# Substitutions in a nanobody directed at PurS

The target is PurS from Clostridia, a subunit of the purine biosynthesis enzyme phosphoribosylformylglycinamidine synthase.

Target sequence: MFEARIYISLKKGILDLEGKTVKHGLKSLGYDQVEDVKTGKYLVLTLSTADRSAAEQAVEEMCEKLLVNKVMEEYTFELREVEE

Starting nanobody: QVQLVESGGGSVQAGGSLRLSCAASGNTFSIFTMGWFRQAPGKEREGVAALRISNGKTYYADSVKGRFTVSLDNAKNTVYLQMNSLKPEDTALYYCAASTIYRPKLEPLEPTVSYWGQGTQVTVSA

The predicted pose of the binder on its target:
């Protein structure tokens, strides 16, 4: 089996309103050292595929078809083999 | 973890060719991409070429496109950089690099490099 750890974030130049709101909140609590806040999505998938190449292709396809808004977002992922 | 060992560096006259090798050992199953970087004296390290292990897709910097070829021997876990029509500007320390982070776009591996080799010197004389 494989575990995929998928990190999804906004593309450079896209406004992160949630990040701006969080930054404002942190400064209001006294954390003036905060220069920037960026938000994103973190997904952990467990795949029953035995072949690493098949797992890589499947995760890429899932990202392209469903998990990632390709207009606004970008992604990376890691794969590791896990015990059943 | 993963160890990368470069070889094949040396001195050559302009217009000549060299072939660099990078043998990967250890837990290589986690690697998505391998590639080559170079650093000339007084300059920033730059990506030269990259290859996606799973499908053989390649990337080249504009400065080497058409002259350099990256290739893979899966049986030996070895990536090659064939450097043809070498120029004095190609003189640099060449590093093998590997990434365990998948990116859909196969640009130079920076900043996603997980493992570096020790480097091999390439010197091209006029």
């Amino acid at each position: 089996m494989f575990e995929a750890r998928i990190y999804i974030s906004l593309k450079k130049g896209i406004l992160d309103l949630e990040g701006k709101t969080v930054k404002h909140g942190l400064k209001s609590l006294g954390y003036d050292q905060v220069e920037d806040v960026k938000t994103g999505k973190y997904l952990v998938l467990t795949l029953s595929t035995a072949d690493r190449s098949a797992a890589e292709q499947a995760v890429e396809e899932m990202c392209e078809k469903l998990l990632v808004n390709k207009v606004m977002e970008e992604y990376t992922f890691e794969l590791r083999e896990v015990e059943e | 973890q993963v160890q990368l060992v470069e070889s094949g560096g040396g001195s050559v006259q302009a217009g000549g060719s060299l072939r660099l090798s990078c043998a990967a050992s250890g837990n290589t199953f986690s690697i998505f991409t391998m590639g080559w970087f170079r650093q000339a004296p007084g300059k920033e390290r730059e990506g030269v070429a990259a290859l996606r292990i799973s499908n053989g897709k390649t990337y080249y910097a504009d400065s080497v496109k058409g002259r350099f070829t990256v290739s893979l021997d899966n049986a030996k876990n070895t990536v090659y950089l064939q450097m043809n029509s070498l120029k004095p500007e190609d003189t640099a320390l060449y590093y093998c690099a590997a990434s365990t982070i998948y990116r859909p776009k196969l640009e130079p591996l920076e900043p996603t490099v997980s493992y570096w080799g020790q480097g091999t010197q390439v010197t091209v004389s006029a």

The site comprises a helical face (Arg52, Ser53, Glu56, Gln57, Glu60, Glu64), a strand (Tyr75 to Leu79) and the loop residue Lys70. Numbering is sequential along each chain and follows no antibody scheme. Both chains have an Arg52.

Every structure and effect on binding here is computed, not measured. Each step alters the nanobody and compares it with the parent, the best design so far. Substitutions are carried forward only when the variant improves on it.

## Step 1: p.Phe32Val, p.Met34Leu, p.Ser54Arg, p.Lys105Asp

Does this variant hold on to the target more tightly?

Prediction: Seemingly not; its grip loosens greatly.

In the parent, Phe32 of CDR1 rests against the target's Glu56, Phe77, Glu78 and Leu79, and Ser54 of CDR2 hydrogen-bonds to Glu56. Met34 and Lys105 make no lasting contact. The variant cannot be placed reliably, and four simultaneous changes leave the cause open.

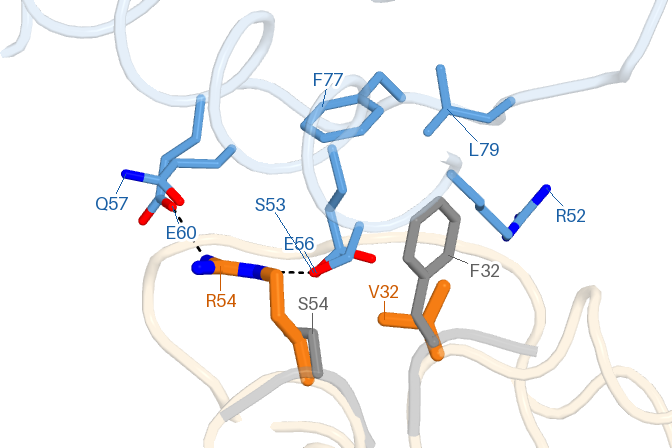
Positions of p.Ser54Arg and p.Phe32Val near target Glu56, Glu60 and Phe77, with old side chains gray, new ones orange and target residues blue. The close-ups each come from a single predicted structure, whose polar contacts are dashed; the text goes by what most predictions agree on, which may be fewer bonds.

## Step 2: p.Thr100Val

Would this variant outcompete the parent for the target?

Prediction: Plausibly not; they look evenly matched.

Threonine and valine at this CDR3 position both just graze the target's Phe77 and Glu78. Exchanging a hydroxyl for a methyl apparently matters little with so little contact.

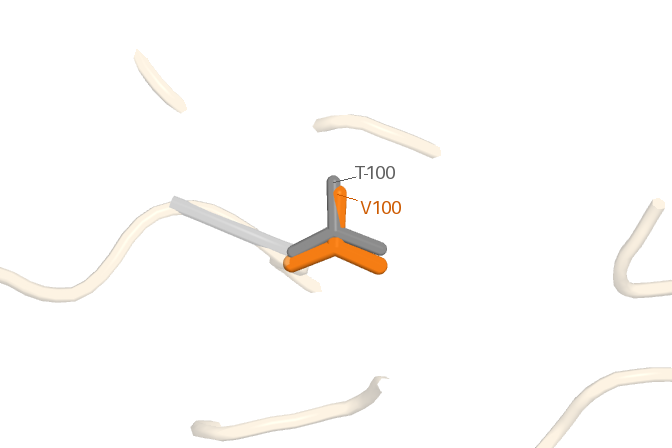
Close-up of p.Thr100Val, with no target residue near enough to draw.

## Step 3: p.Arg103Pro

Is p.Arg103Pro likely to harm binding?

Prediction: Yes, likely very harmful.

Arg103 of CDR3 lies against the target's Thr76; with proline, no dependable complex emerges. Proline restricts the backbone and may disturb neighbouring Tyr102, which pairs with the target's strand.

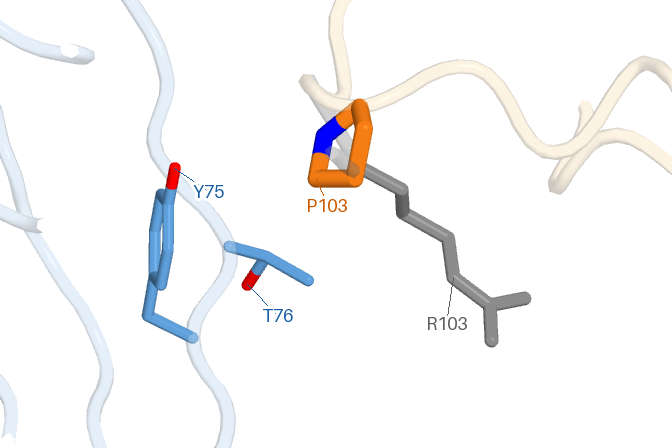
The p.Arg103Pro substitution beside target Tyr75 and Thr76.

## Step 4: p.Tyr102Asn

Is binding diminished in the p.Tyr102Asn variant?

Prediction: Yes, sharply diminished.

Tyr102 of CDR3 spans the target's helix and strand, touching Glu56, Glu60, Tyr75 and Phe77. It hydrogen-bonds to Glu60, and its backbone bonds to that of Phe77. With asparagine the binding position becomes uncertain, probably because a small amide cannot cover the ring's surface.

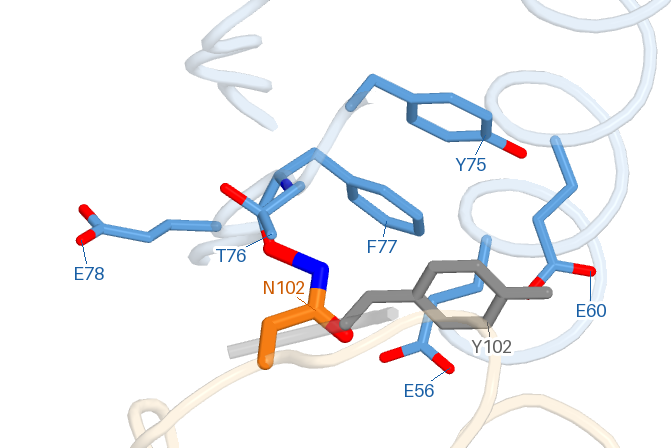
The p.Tyr102Asn substitution among target Glu56, Glu60, Tyr75 and Phe77.

## Step 5: p.Arg103Phe

What is the likely effect of p.Arg103Phe?

Prediction: Likely a large loss in binding.

Arginine's contact with the target's Thr76 again gives way to an unsettled complex, so proline's rigidity cannot be the whole story. That modest contact hardly explains either loss; arginine may support the loop's shape or complement this acidic surface.

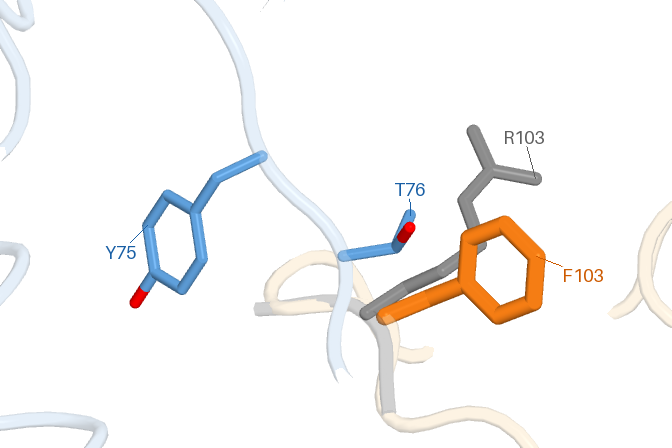
The p.Arg103Phe substitution beside target Tyr75 and Thr76.

## Step 6: p.Thr100Ser

Does the p.Thr100Ser variant hold on more tightly?

Prediction: Seemingly not; its grip stays similar.

Serine skims the target's Phe77 and Glu78 just as threonine does. Together with valine, this suggests that position 100 accepts small side chains, polar or otherwise.

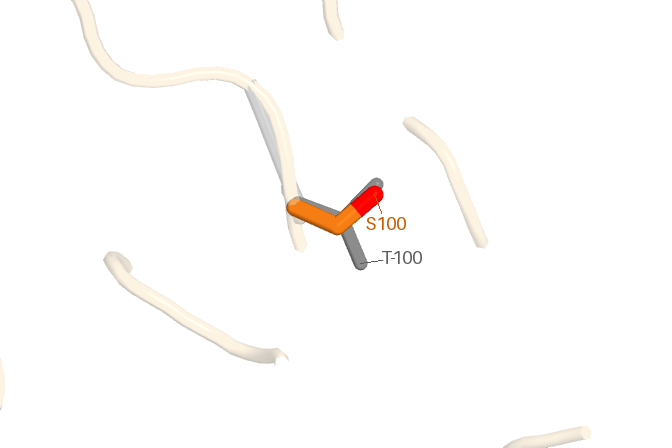
Close-up of p.Thr100Ser, with no target residue within drawing range.

## Step 7: p.Phe32Val

Would this variant outcompete the parent?

Prediction: No, plausibly it would lose by a wide margin.

Phe32 covers the target's Glu56, Phe77, Glu78 and Leu79, whereas the valine variant finds no convincing placement. Valine is hydrophobic too, but presumably too short to bridge helix and strand. This substitution alone could account for step 1.

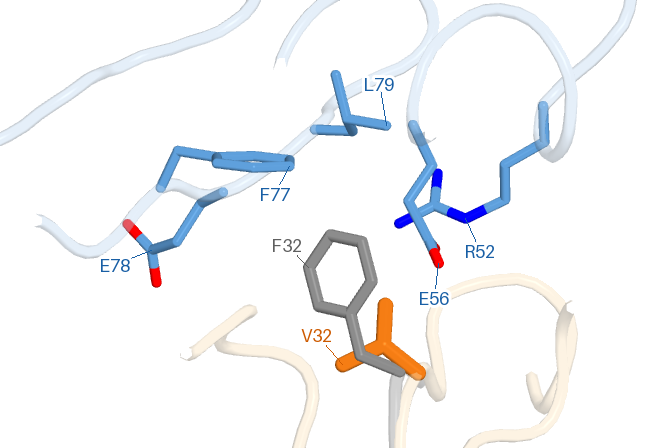
The p.Phe32Val substitution facing target Glu56, Phe77, Glu78 and Leu79.

## Step 8: p.Phe29Val, p.Phe32Asn, p.Arg52Gly, p.Ser54Pro

Are these substitutions likely to harm binding?

Prediction: Yes, likely severely.

In the parent, the backbone of Phe29 in CDR1 bonds to target Arg52, while the nanobody's Arg52 in CDR2 brushes Glu56. The variant lacks both the Phe32 ring and the Ser54 hydroxyl, and has no reliable pose. The ring is a natural suspect, though nothing isolates it here.

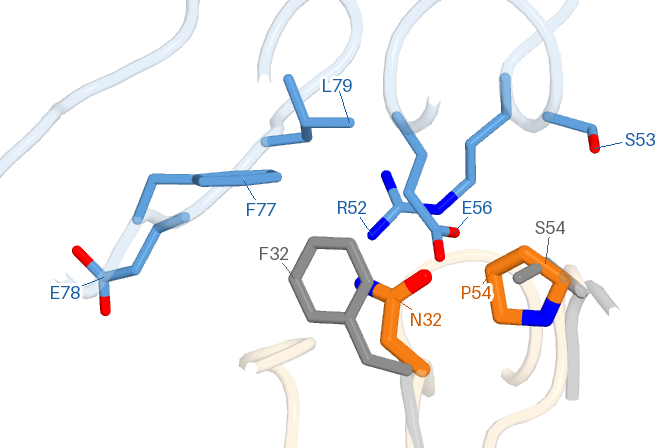
The p.Phe32Asn and p.Ser54Pro substitutions, laid onto the parent's pose near target Glu56, Phe77 and Leu79.

## Step 9: p.Tyr102Arg

Is binding diminished in the p.Tyr102Arg variant?

Prediction: Yes, greatly diminished.

Arginine could in principle pair with the target's Glu56 or Glu60, yet tyrosine's contacts are replaced by no credible arrangement. As with asparagine, polar groups seem a poor substitute for a flat ring against target Tyr75 and Phe77.

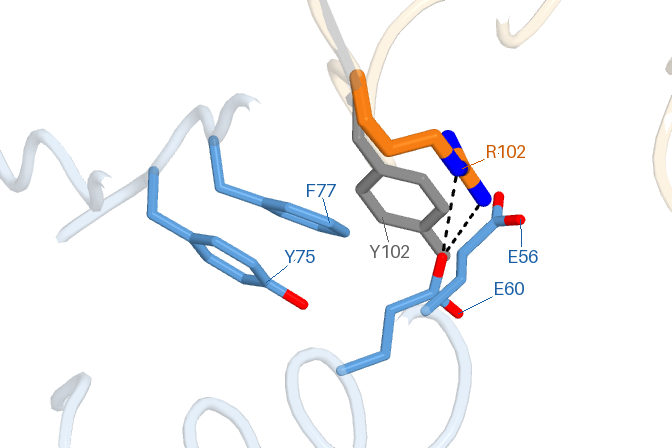
The p.Tyr102Arg substitution among target Glu56, Glu60, Tyr75 and Phe77.

## Step 10: p.Ser30Asp

What is the likely effect of p.Ser30Asp?

Prediction: Likely a gain in binding.

Ser30 of CDR1 reaches target Arg52 through a backbone hydrogen bond. Aspartate keeps that bond, nestles against the arginine and adds a salt bridge, which probably supplies the gain. This variant becomes the parent.

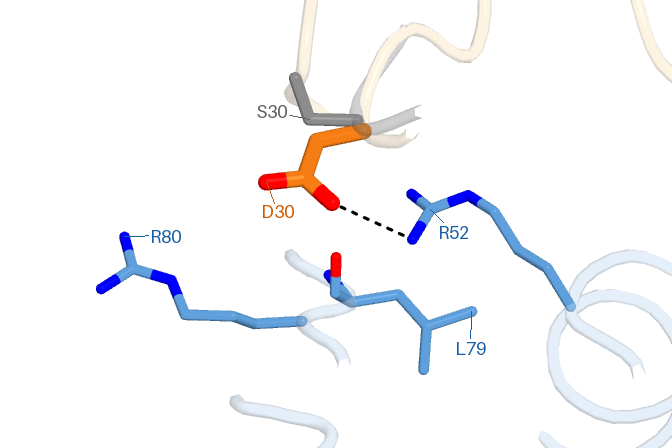
The p.Ser30Asp substitution near target Arg52, Leu79 and Arg80.

## Step 11: p.Ser54Arg

Does the p.Ser54Arg variant hold on more tightly?

Prediction: Seemingly yes.

Serine offers a hydrogen bond to the target's Glu56. Arginine stretches along Ser53, Glu56 and Gln57 and forms salt bridges with Glu56 and Glu60, which lie a helical turn apart. Its benefit may have been masked by p.Phe32Val in step 1. The new parent carries Asp30 and Arg54.

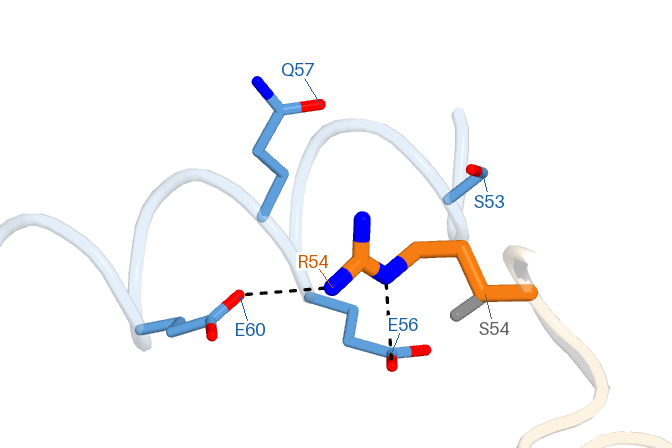
The p.Ser54Arg substitution along target Ser53, Glu56, Gln57 and Glu60.

## Step 12: p.Phe32Val

Would this variant outcompete the present parent?

Prediction: No, plausibly it would lose heavily.

Phe32 now sits on the target's Glu56, Phe77 and Leu79. Valine only grazes target Arg52 and Glu56, although the nanobody's Ile101 gains contact with Glu78. The added salt bridges may help preserve a pose, but apparently cannot replace the ring.

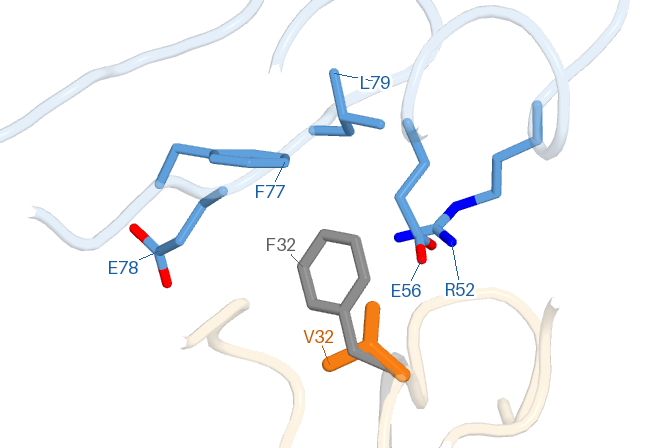
The p.Phe32Val substitution near target Arg52, Glu56, Phe77 and Leu79.

## Step 13: p.Asp30Trp

Is p.Asp30Trp likely to harm binding?

Prediction: Yes, likely very harmful.

Tryptophan spreads over the target's Phe2, Arg52, Leu79, Arg80 and Glu81, and the nanobody's Ile31 gains a backbone bond to that Arg52. The salt bridge disappears, however, and the bulky ring may sit awkwardly among charged residues. A broader contact need not be a better one.

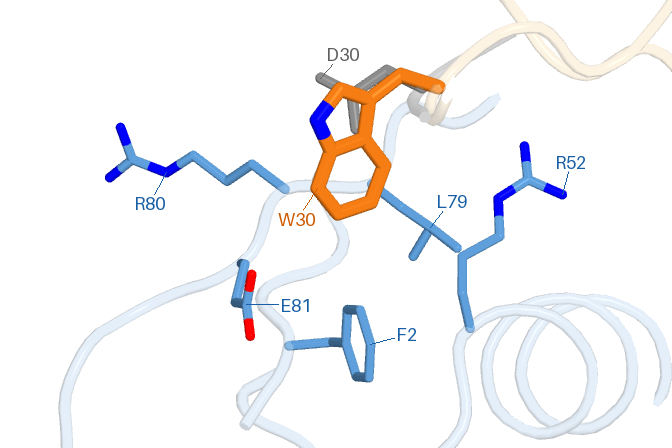
The p.Asp30Trp substitution beside target Phe2, Arg52, Leu79, Arg80 and Glu81.

## Step 14: p.Asp30Ser, p.Arg54Lys, p.Ile101Phe, p.Tyr102Trp

Is binding diminished in this variant?

Prediction: Yes, strongly diminished.

Ser30 scarcely reaches target Arg52, and Lys54 only hydrogen-bonds to Ser53, so the salt bridges at both positions vanish. In CDR3, Phe101 extends isoleucine's contact with Thr76 to Tyr7 and Glu78. Trp102 keeps tyrosine's packing and backbone pairing, but bonds to Glu56 instead of Glu60. The nanobody's Thr100 gains a bond to Glu78, while Phe32 leaves Phe77. The missing charge pairs probably matter, but the blame cannot be divided.

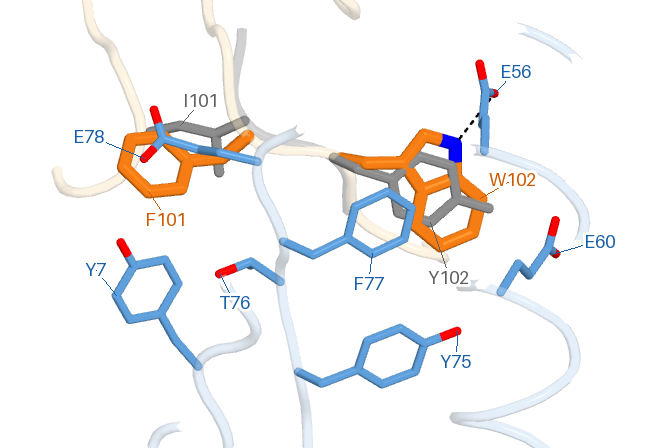
The p.Tyr102Trp and p.Ile101Phe substitutions near target Tyr7, Glu56, Glu60 and Tyr75 to Glu78.

## Step 15: p.Asp30Gly, p.Phe32Arg, p.Arg52Asn, p.Arg54Tyr

What is the likely effect of this combination?

Prediction: Likely a major loss in binding.

The nanobody gives up the charges of Asp30 and Arg54, the ring of Phe32 and its own Arg52, which lightly touches target Glu56. No trustworthy complex results, and several of these losses could contribute.

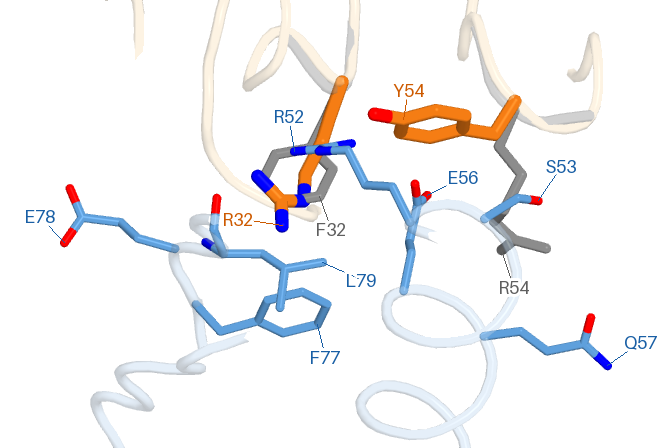
The p.Arg54Tyr and p.Phe32Arg substitutions, laid onto the parent's pose near target Glu56, Gln57 and Phe77.

## Step 16: p.Asp30Asn

Does the p.Asp30Asn variant hold on more tightly?

Prediction: Seemingly not; its grip loosens.

Asparagine makes a backbone hydrogen bond to target Arg52, but no salt bridge. Because it closely matches aspartate in size, this comparison points to charge as aspartate's advantage.

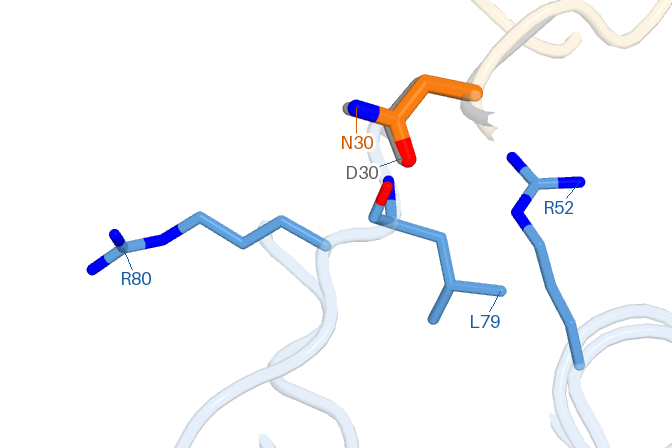
The p.Asp30Asn substitution near target Arg52, Leu79 and Arg80.

## Step 17: p.Ile53Val, p.Tyr102Phe, p.Lys105Ser, p.Leu109Asp

Would this variant outcompete the parent?

Prediction: Yes, plausibly it would.

Phe102 gives up the hydrogen bond to target Glu60 but retains the packing on Glu56, Glu60, Tyr75 and Phe77, and the backbone pairing with Phe77. The hydroxyl thus seems dispensable here. Position 53 in CDR2 and positions 105 and 109 in CDR3 make no lasting contact before or after. The contacts do not explain the gain, and no single substitution can be credited. All four enter the parent.

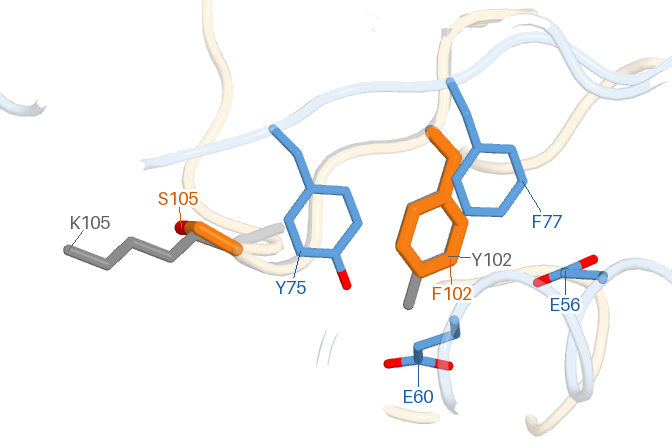
The p.Tyr102Phe and p.Lys105Ser substitutions, shown with target Glu56, Glu60, Tyr75 and Phe77.

## Step 18: p.Phe32Leu, p.Arg52Gly, p.Thr100Pro, p.Phe102Trp

Are these substitutions likely to harm binding?

Prediction: Yes, likely very harmful.

Both phenylalanines that meet the target's Glu56 and Phe77 change, one shrinking and one growing. Glycine and proline replace marginal contacts but could reshape CDR2 and CDR3. The variant has no dependable placement, and the cause remains unresolved.

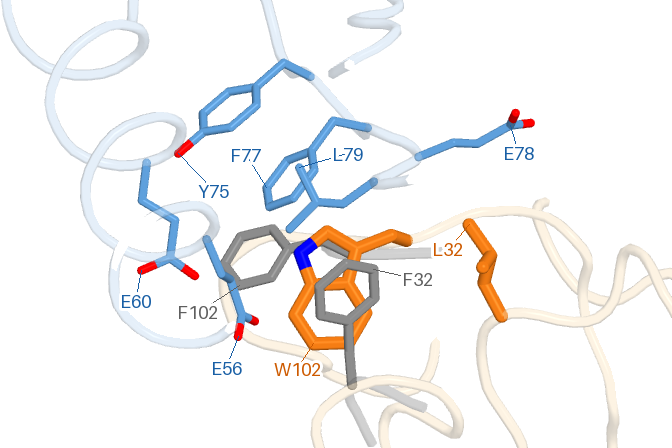
The p.Phe102Trp and p.Phe32Leu substitutions near target Glu56, Tyr75, Phe77 and Leu79.

## Step 19: p.Phe32Tyr, p.Arg52Lys, p.Thr100Met, p.Phe102Ile

Is binding diminished in this variant?

Prediction: Yes, markedly diminished.

Position 32 gains a hydroxyl where it faced the target's Phe77 and Leu79, and position 102 loses its ring. The nanobody's peripheral Arg52 and Thr100 change too, and no clear pose survives. The missing ring fits steps 4 and 9, though it is not tested alone here.

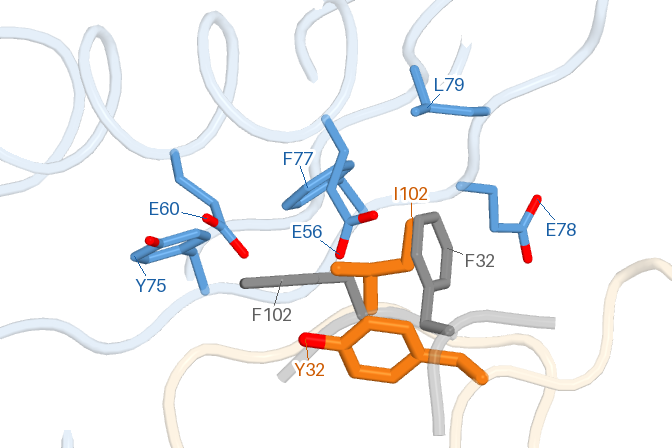
The p.Phe102Ile and p.Phe32Tyr substitutions near target Glu56, Tyr75, Phe77 and Leu79.

## What this target wants from a binder

The best design comes from step 17 and carries p.Ser30Asp, p.Ile53Val, p.Ser54Arg, p.Tyr102Phe, p.Lys105Ser and p.Leu109Asp. It is predicted to bind far better than the start, with a confidently modelled interface.

Final nanobody: QVQLVESGGGSVQAGGSLRLSCAASGNTFDIFTMGWFRQAPGKEREGVAALRVRNGKTYYADSVKGRFTVSLDNAKNTVYLQMNSLKPEDTALYYCAASTIFRPSLEPDEPTVSYWGQGTQVTVSA

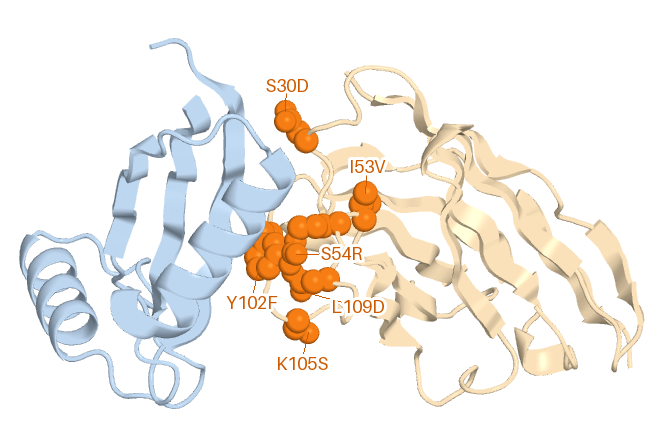
The final complex, with the target pale blue, the nanobody pale orange and side chains that differ from the start as orange spheres.

The predictions favor two aromatic residues bridging the target's helix and strand: phenylalanine at 32, against Glu56, Phe77 and Leu79, and phenylalanine or tyrosine at 102, with its backbone paired to Phe77. Beside them, they favor matched charges: aspartate at 30 for target Arg52, and arginine at 54 for Glu56 and Glu60.

The nanobody's Phe29 backbone, Ile101 and Pro104 complete the interface at target Arg52, Thr76 and Tyr75, respectively. Arg103 appears worth keeping, although its role is unclear, while position 100 tolerates threonine, serine or valine.

The predictions argue against shrinking Phe32 to valine, replacing the ring at 102 with a polar or charged side chain, putting proline or phenylalanine at 103, and trading the charge at 30 for a neutral group, however much surface it covers.